The target was a bacterial CopY family transcriptional regulator: MKSHFHSIAQLTRRERQIMDVLFQRGEASVAEVIEHLPDPPGYSAVRALLRLMEQKGYVTHHEQGAKYIYRPAIAPESARKSAVVRLLETFFHGSAEHAVAALLDHSAAELSDEQAARLVALIEQHRQGGSGS

The starting binder was a 67-residue minibinder: SLIRATERFIETNDELLDLALDEATEGEGSEEDVDAEKDRFTFAMVVSYSKFREGALAFLDILKALQ

The predicted pose of the binder on its target:
Amino acid sequence: MKSHFHSIAQLTRRERQIMDVLFQRGEASVAEVIEHLPDPPGYSAVRALLRLMEQKGYVTHHEQGAKYIYRPAIAPESARKSAVVRLLETFFHGSAEHAVAALLDHSAAELSDEQAARLVALIEQHRQGGSGS
Amino acid sequence: SLIRATERFIETNDELLDLALDEATEGEGSEEDVDAEKDRFTFAMVVSYSKFREGALAFLDILKALQ
Repeated sequence: MKSHFHSIAQLTRRERQIMDVLFQRGEASVAEVIEHLPDPPGYSAVRALLRLMEQKGYVTHHEQGAKYIYRPAIAPESARKSAVVRLLETFFHGSAEHAVAALLDHSAAELSDEQAARLVALIEQHRQGGSGS
Repeated sequence: SLIRATERFIETNDELLDLALDEATEGEGSEEDVDAEKDRFTFAMVVSYSKFREGALAFLDILKALQ
């Protein structure tokens, strides 16, 4: 039910920066987020953004003593998929075909026969709606 | 086009929020530096902007669907 494309692209610039810190560190308190943000705003701004991002489903927290410790609510694998979707939308108009063509063109098609066979199998699997439907 | 104008409007307002937050919370290094009234105001600001932004994004979605 939860979309694999619950994309961080819908976040504002500051919210995206906060997500980047949390992905890099695994988890962080408000103070730790501030320490790692570029050009950070003040404490109450970061706290407010984290509270809102939790309401939107991008982060969760647990308590460690008196502190809230935040972490991403999406798995690192899901974040990777979101980055790919963002790339497709930004540079390839949402077209996976154009993106794959560009990657193959860049690599000069130096795929081994084994790598090529695996890619074909993946394409066939997804064309059939994926196993596990 | 109205789609591009709406996108730029959202981007501009995201930047204004960033500036407003920077000014409102200048000098806050830790929780001990936070004025309770400023904290309440800062959260209200972020929440209000989020509601506005959601409306603007929904409007943008409608415009794109009419294209």

The site on the target ran from Gln10 through Thr12, Arg13 and Arg14, and took in the loop ending at Gly42 and the helix from Tyr43 to Lys56. That helix offered small or nonpolar side chains at Ala45, Ala48, Leu49 and Leu52, bordered by Arg47 and Arg51. The binder met this surface with two helices and the loop between them. All structures and outcomes here were computed, not measured, with each effect judged by comparing predicted interfaces. Each variant was built on the best design so far, the incumbent, and compared with it.

Glu28→Ala, in the binder's loop, was predicted to be neutral, and the starting design remained the incumbent. The glutamate had hydrogen-bonded to the target's Ser44 and to the backbone of Tyr43 and Ser44, whereas alanine made no steady contact. New packing by binder Leu17 and Leu21 may have offset that loss and others nearby.

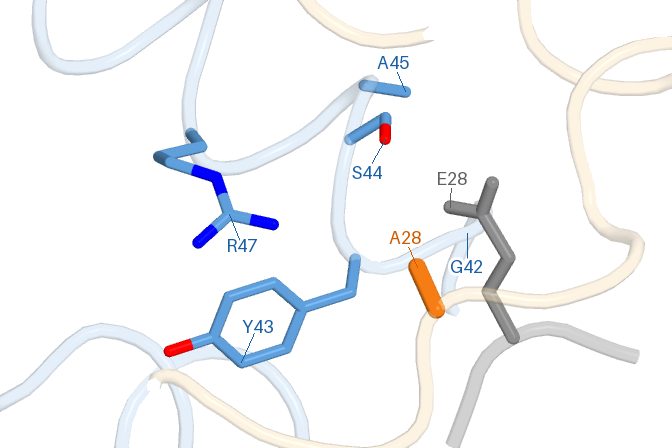
Glu28→Ala near target Gly42, Tyr43 and Ser44, with the old side chain gray, the new one orange and target residues blue. The close-ups each come from a single predicted structure, whose polar contacts are dashed; the text goes by what most predictions agree on, which may be fewer bonds.

Val34→Ala/Val46→Leu was a poorer predicted binder and was dropped. In the loop, alanine only grazed the target's Tyr43 and Ser44, against which valine had packed. On the second helix, leucine kept contact with target Ala48 and Leu49 but lost Leu52. Either the smaller side chain or the larger one could have spoiled the fit.

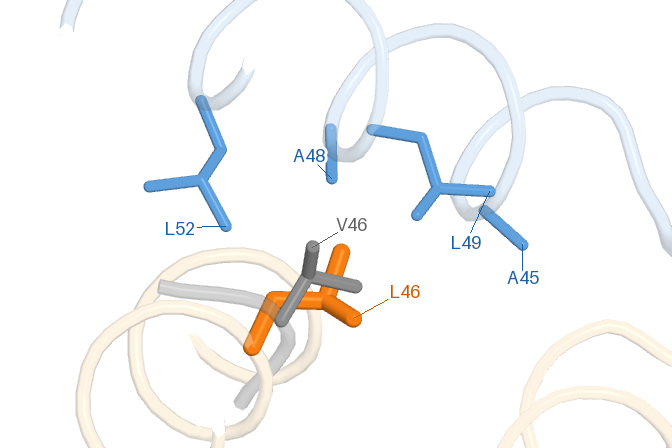
Val46→Leu near target Ala48, Leu49 and Leu52, with the old binder laid onto the new pose.

The calculation disfavored Thr25→Leu, late in the first helix. Threonine had packed against the target's Gly42 and Ala45 and hydrogen-bonded to the Gly42 backbone. Leucine, which has no hydroxyl, lay against Ser44 and Ala45 instead. Nonpolar bulk was apparently a poor exchange for that bond, and threonine stayed.

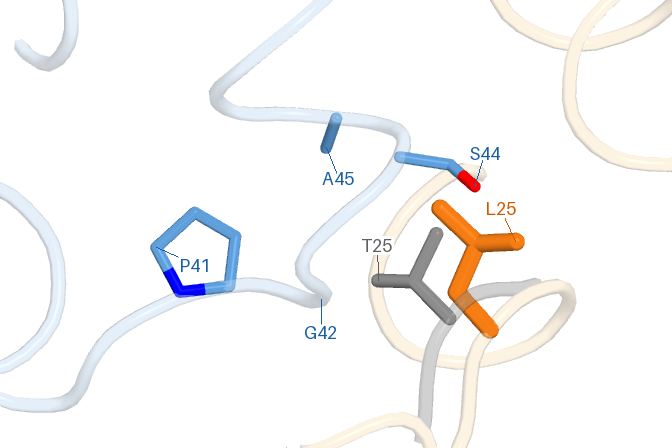
Thr25→Leu beside target Gly42, Ser44 and Ala45.

Phe41→Lys, on the second helix, came out ahead in the prediction and became the incumbent. Neither side chain made steady contact with the target. Target Leu52 gained a contact with binder Phe43 and lost one with Ser50, but this small shift did not clearly explain the result.

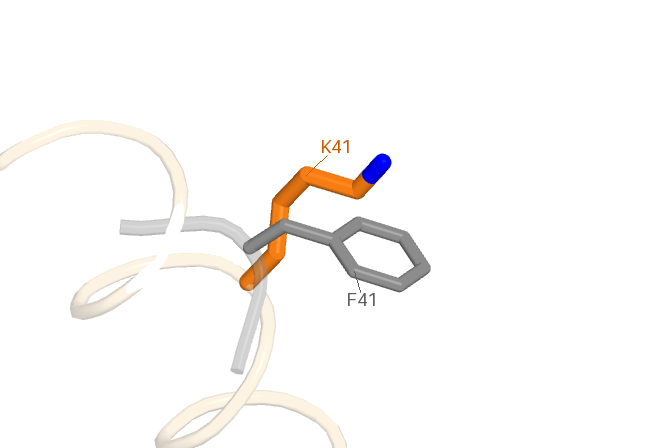
Phe41→Lys, with no target residue close enough to draw.

Asp39→Glu, on the same binder helix, was computed to be unfavorable and was not kept. Both acids formed a salt bridge with the target's Arg47, and glutamate also packed against it. The contacts showed no loss, though the shorter aspartate may have held its charge in a better position.

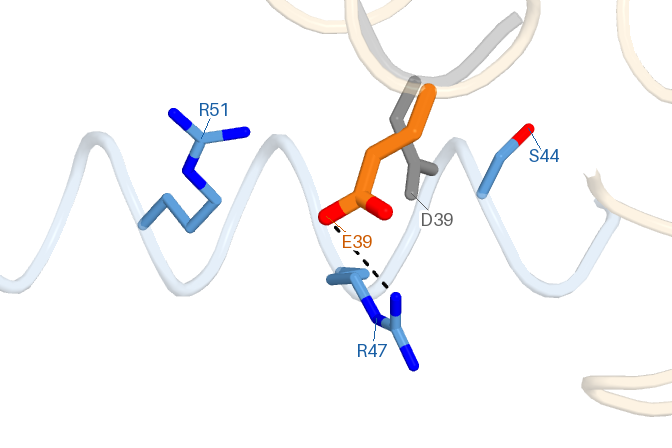
Asp39→Glu near target Ser44, Arg47 and Arg51.

Thr42→Val/Glu54→Ser, both on the second helix, left the prediction about level and the incumbent in place. Valine resembles threonine in shape but lacks its hydroxyl, so it gave up a hydrogen bond to the target's Ser44 while packing against Ser44 and Ala45. Serine lost only a glancing contact with target Lys56.

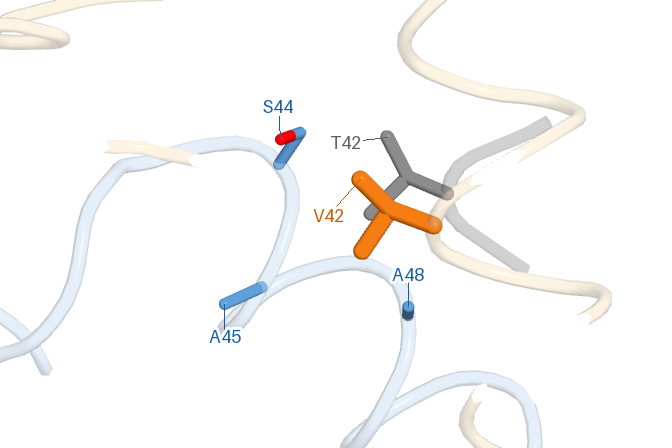
Thr42→Val beside target Ser44, Ala45 and Ala48.

Asp22→Lys/Thr42→Val was favored by the calculation, and both replacements were carried forward. In the incumbent, Asp22 on the first helix had merely brushed the target's Pro41. Lysine reached a salt bridge with the target's Asp39 and packed along Pro40 and Pro41, despite lying near the like charge of Arg14. Binder Glu15 and Asp18 also gained salt bridges to target Arg13, and Asp18 another to Arg14. Val42 exchanged threonine's contacts with Ser44 for packing on Ala45. The lysine's reach offered a plausible explanation, but it was never tested alone, so the gain belonged to the pair.

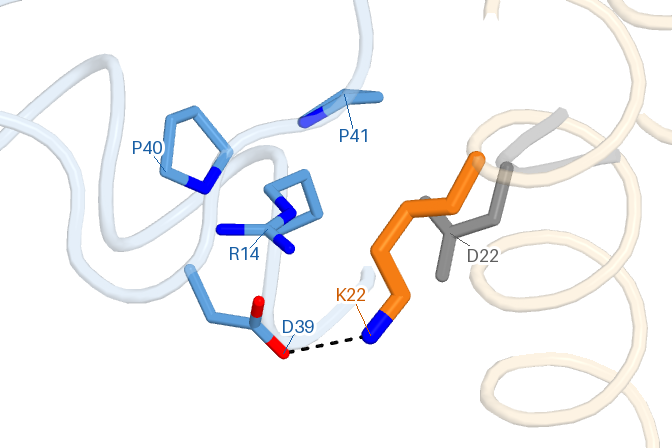
Asp22→Lys among target Arg14, Asp39, Pro40 and Pro41.

Thr25→Tyr/Glu31→Gln came out far behind in the prediction and was discarded. Like leucine before it, tyrosine lost the hydrogen bond to the target's Gly42 and rested on Ser44 and Ala45. In the loop, uncharged glutamine gave up the salt bridge with target Arg47 and most of the contact with Tyr43. Two polar anchors vanished together, and their costs could not be separated.

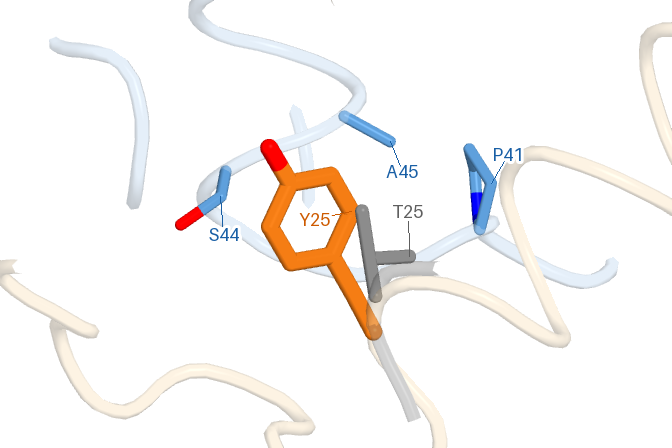
Thr25→Tyr near target Pro41, Ser44 and Ala45, with the old binder laid onto the new pose.

With Ser30→Gly/Ile62→Thr, the prediction hardly moved, and neither replacement was adopted. Binder position 30, in the loop, only skimmed the target's Tyr43 as either serine or glycine. Position 62, far along the second helix, had no steady target contact to lose.

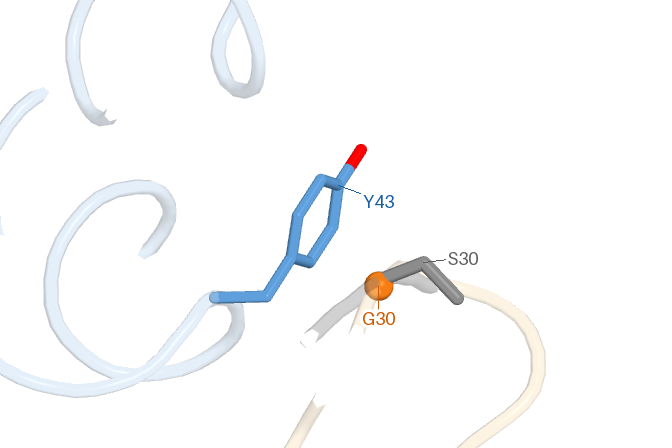
Ser30→Gly near target Tyr43.

Leu21→Lys/Asp39→Met was predicted to be strongly deleterious and was rejected. Binder Leu21, on the first helix, had packed on the target's Ala45, and binder Asp39 had paired with Arg47. The variant could not be placed on the target with confidence, so its contacts were unknown. Putting a charge at a nonpolar contact and removing one from a salt bridge could each have contributed.

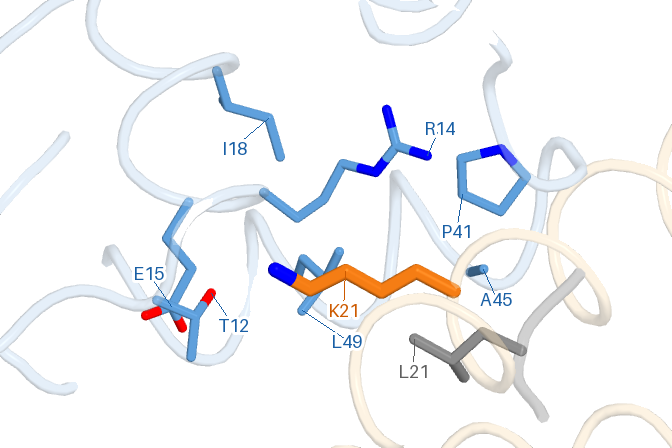
Leu21→Lys near target Arg14, Ala45 and Leu49, with the variant laid onto the earlier design's pose.

Ser30→Gly on its own made no appreciable computed difference, so serine remained. The faint contact with target Tyr43 persisted, and binder Glu28 again lost its packing on Gly42. The serine side chain seemed to contribute little.

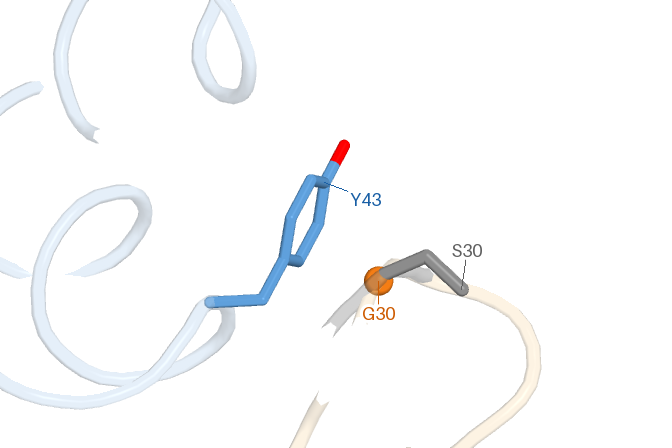
Ser30→Gly as a single replacement, beside target Tyr43.

Thr25→Asn/Phe43→Asp was a much poorer predicted binder and was set aside. Asparagine still touched the target's Gly42, but although polar, it did not reproduce threonine's backbone hydrogen bond, and it lost Ala45. On the second helix, aspartate traded phenylalanine's packing on target Ala48 and Arg51 for a salt bridge with Arg51. Binder Val46 also slipped away from Leu52.

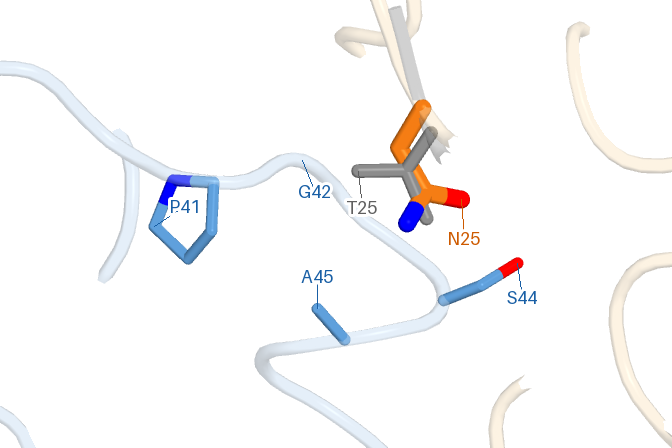
Thr25→Asn near target Gly42, Ser44 and Ala45.

Glu54→Ser alone was computed to be neutral and was not retained. As before, it removed only a marginal contact with the target's Lys56, suggesting that opposite charges matter little when they scarcely meet.

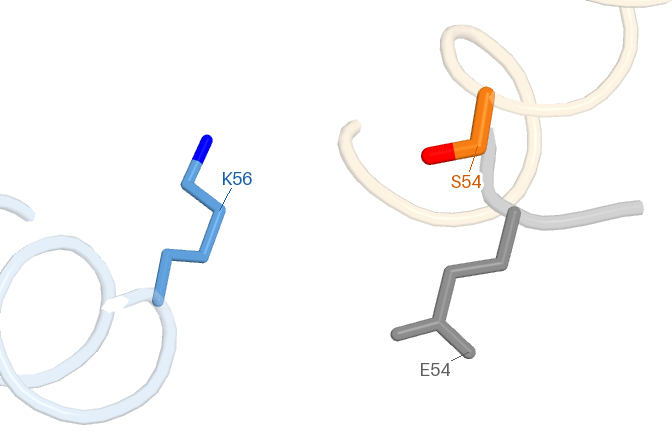
Glu54→Ser near target Lys56.

Phe43→Glu drew level in the prediction without displacing the incumbent. A salt bridge with the target's Arg51 replaced the ring's packing on Ala48 and Arg51, apparently an even trade. Arginine can partner either kind of side chain, having both a hydrocarbon stem and a charged tip. This hinted that Asn25 had hurt the earlier pair, although the shorter Asp43 might have fitted less well than glutamate.

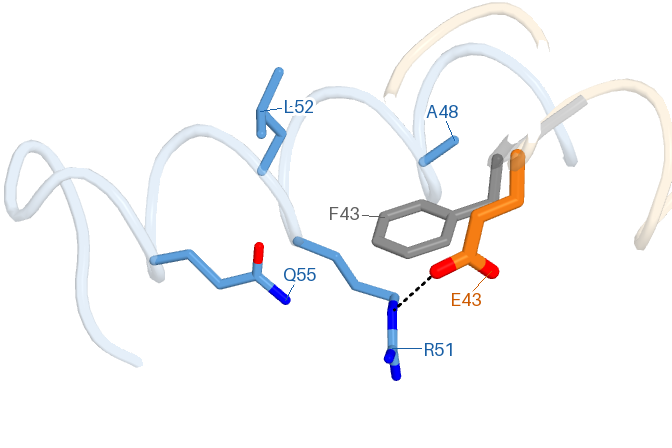
Phe43→Glu near target Ala48, Arg51 and Leu52.

The calculation strongly disfavored Arg53→Leu, on the second helix, and arginine was kept. Leucine still packed on the target's Thr12 but could not hydrogen-bond to the backbone of Gln10. On the binder's first helix, Asp14 also lost its contact with Thr12, and Glu15 its salt bridge with Arg13. The arginine's long polar reach probably secured this whole end of the interface.

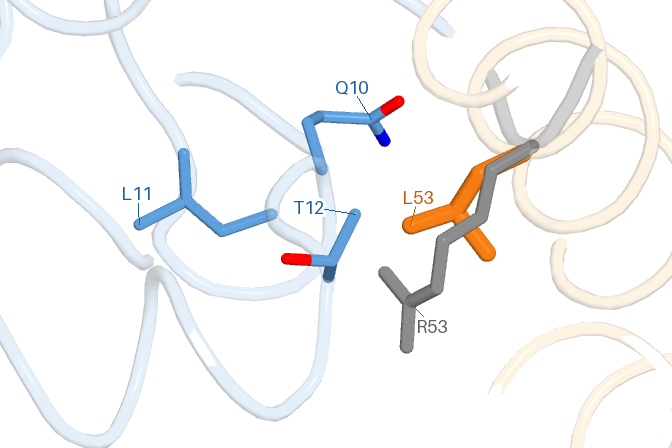
Arg53→Leu beside target Gln10, Leu11 and Thr12, with the old binder laid onto the new pose.

Leu17→His, on the first helix, was neither favored nor disfavored by the calculation, and the incumbent stood. Neither residue touched the target steadily, and a new contact between binder Leu21 and target Leu49 brought no evident benefit.

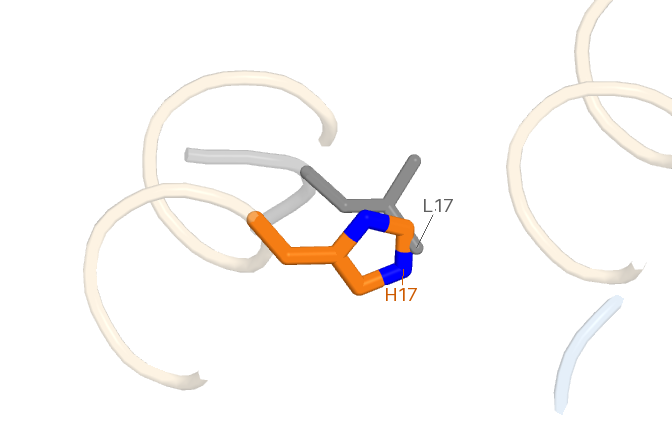
Leu17→His, with no target residue near enough to show.

Glu26→Lys was predicted to be neutral and was not taken up. This binder loop position made no steady target contact with either charge, which probably explained why reversing it mattered so little.

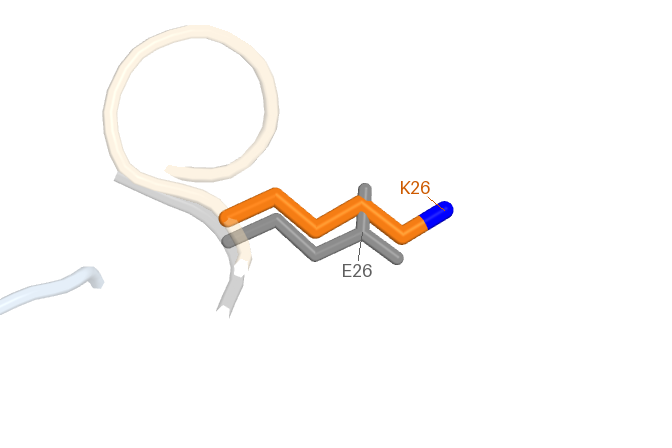
Glu26→Lys, with no target residue within drawing range.

The best design overall carried Asp22→Lys/Phe41→Lys/Thr42→Val. It was a far better predicted binder than the start, with a confidently modelled interface, and its sequence was: SLIRATERFIETNDELLDLALKEATEGEGSEEDVDAEKDRKVFAMVVSYSKFREGALAFLDILKALQ

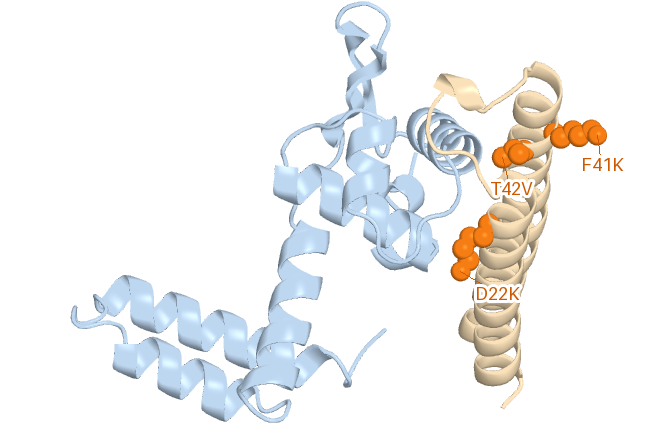
The final complex, with the target pale blue, the binder pale orange and side chains that differ from the start as orange spheres.

Taken together, the predictions favored a compact nonpolar center held in place by well-positioned polar groups. In the center, binder Leu21, Val42 and Val46 covered the target's Ala45, Ala48, Leu49 and Leu52. Two hydrogen bonds to the target's backbone stood out, from Thr25 to Gly42 and from Arg53 to Gln10. Every variant that replaced either binder residue came out behind, so a small hydroxyl-bearing side chain at 25 and a long hydrogen-bond donor at 53 appeared worth keeping.

Around the center, the favored design set binder Glu15 and Asp18 against target Arg13 and Arg14, and binder Glu31 and Asp39 against Arg47, with aspartate preferred to glutamate at 39. It also placed Lys22, gained together with Val42, beside the target's Asp39, and had lysine rather than phenylalanine at 41, away from direct contact. Binder position 43 accepted either an aromatic ring or glutamate opposite Arg51, while 17, 26, 28, 30 and 54 tolerated the replacements tried. The predictions argued against bulk at 25 and against a nonpolar side chain at 53. On the weaker evidence of paired replacements, they also discouraged adding charge at 21, resizing the valines at 34 and 46, and removing the acids that faced Arg47.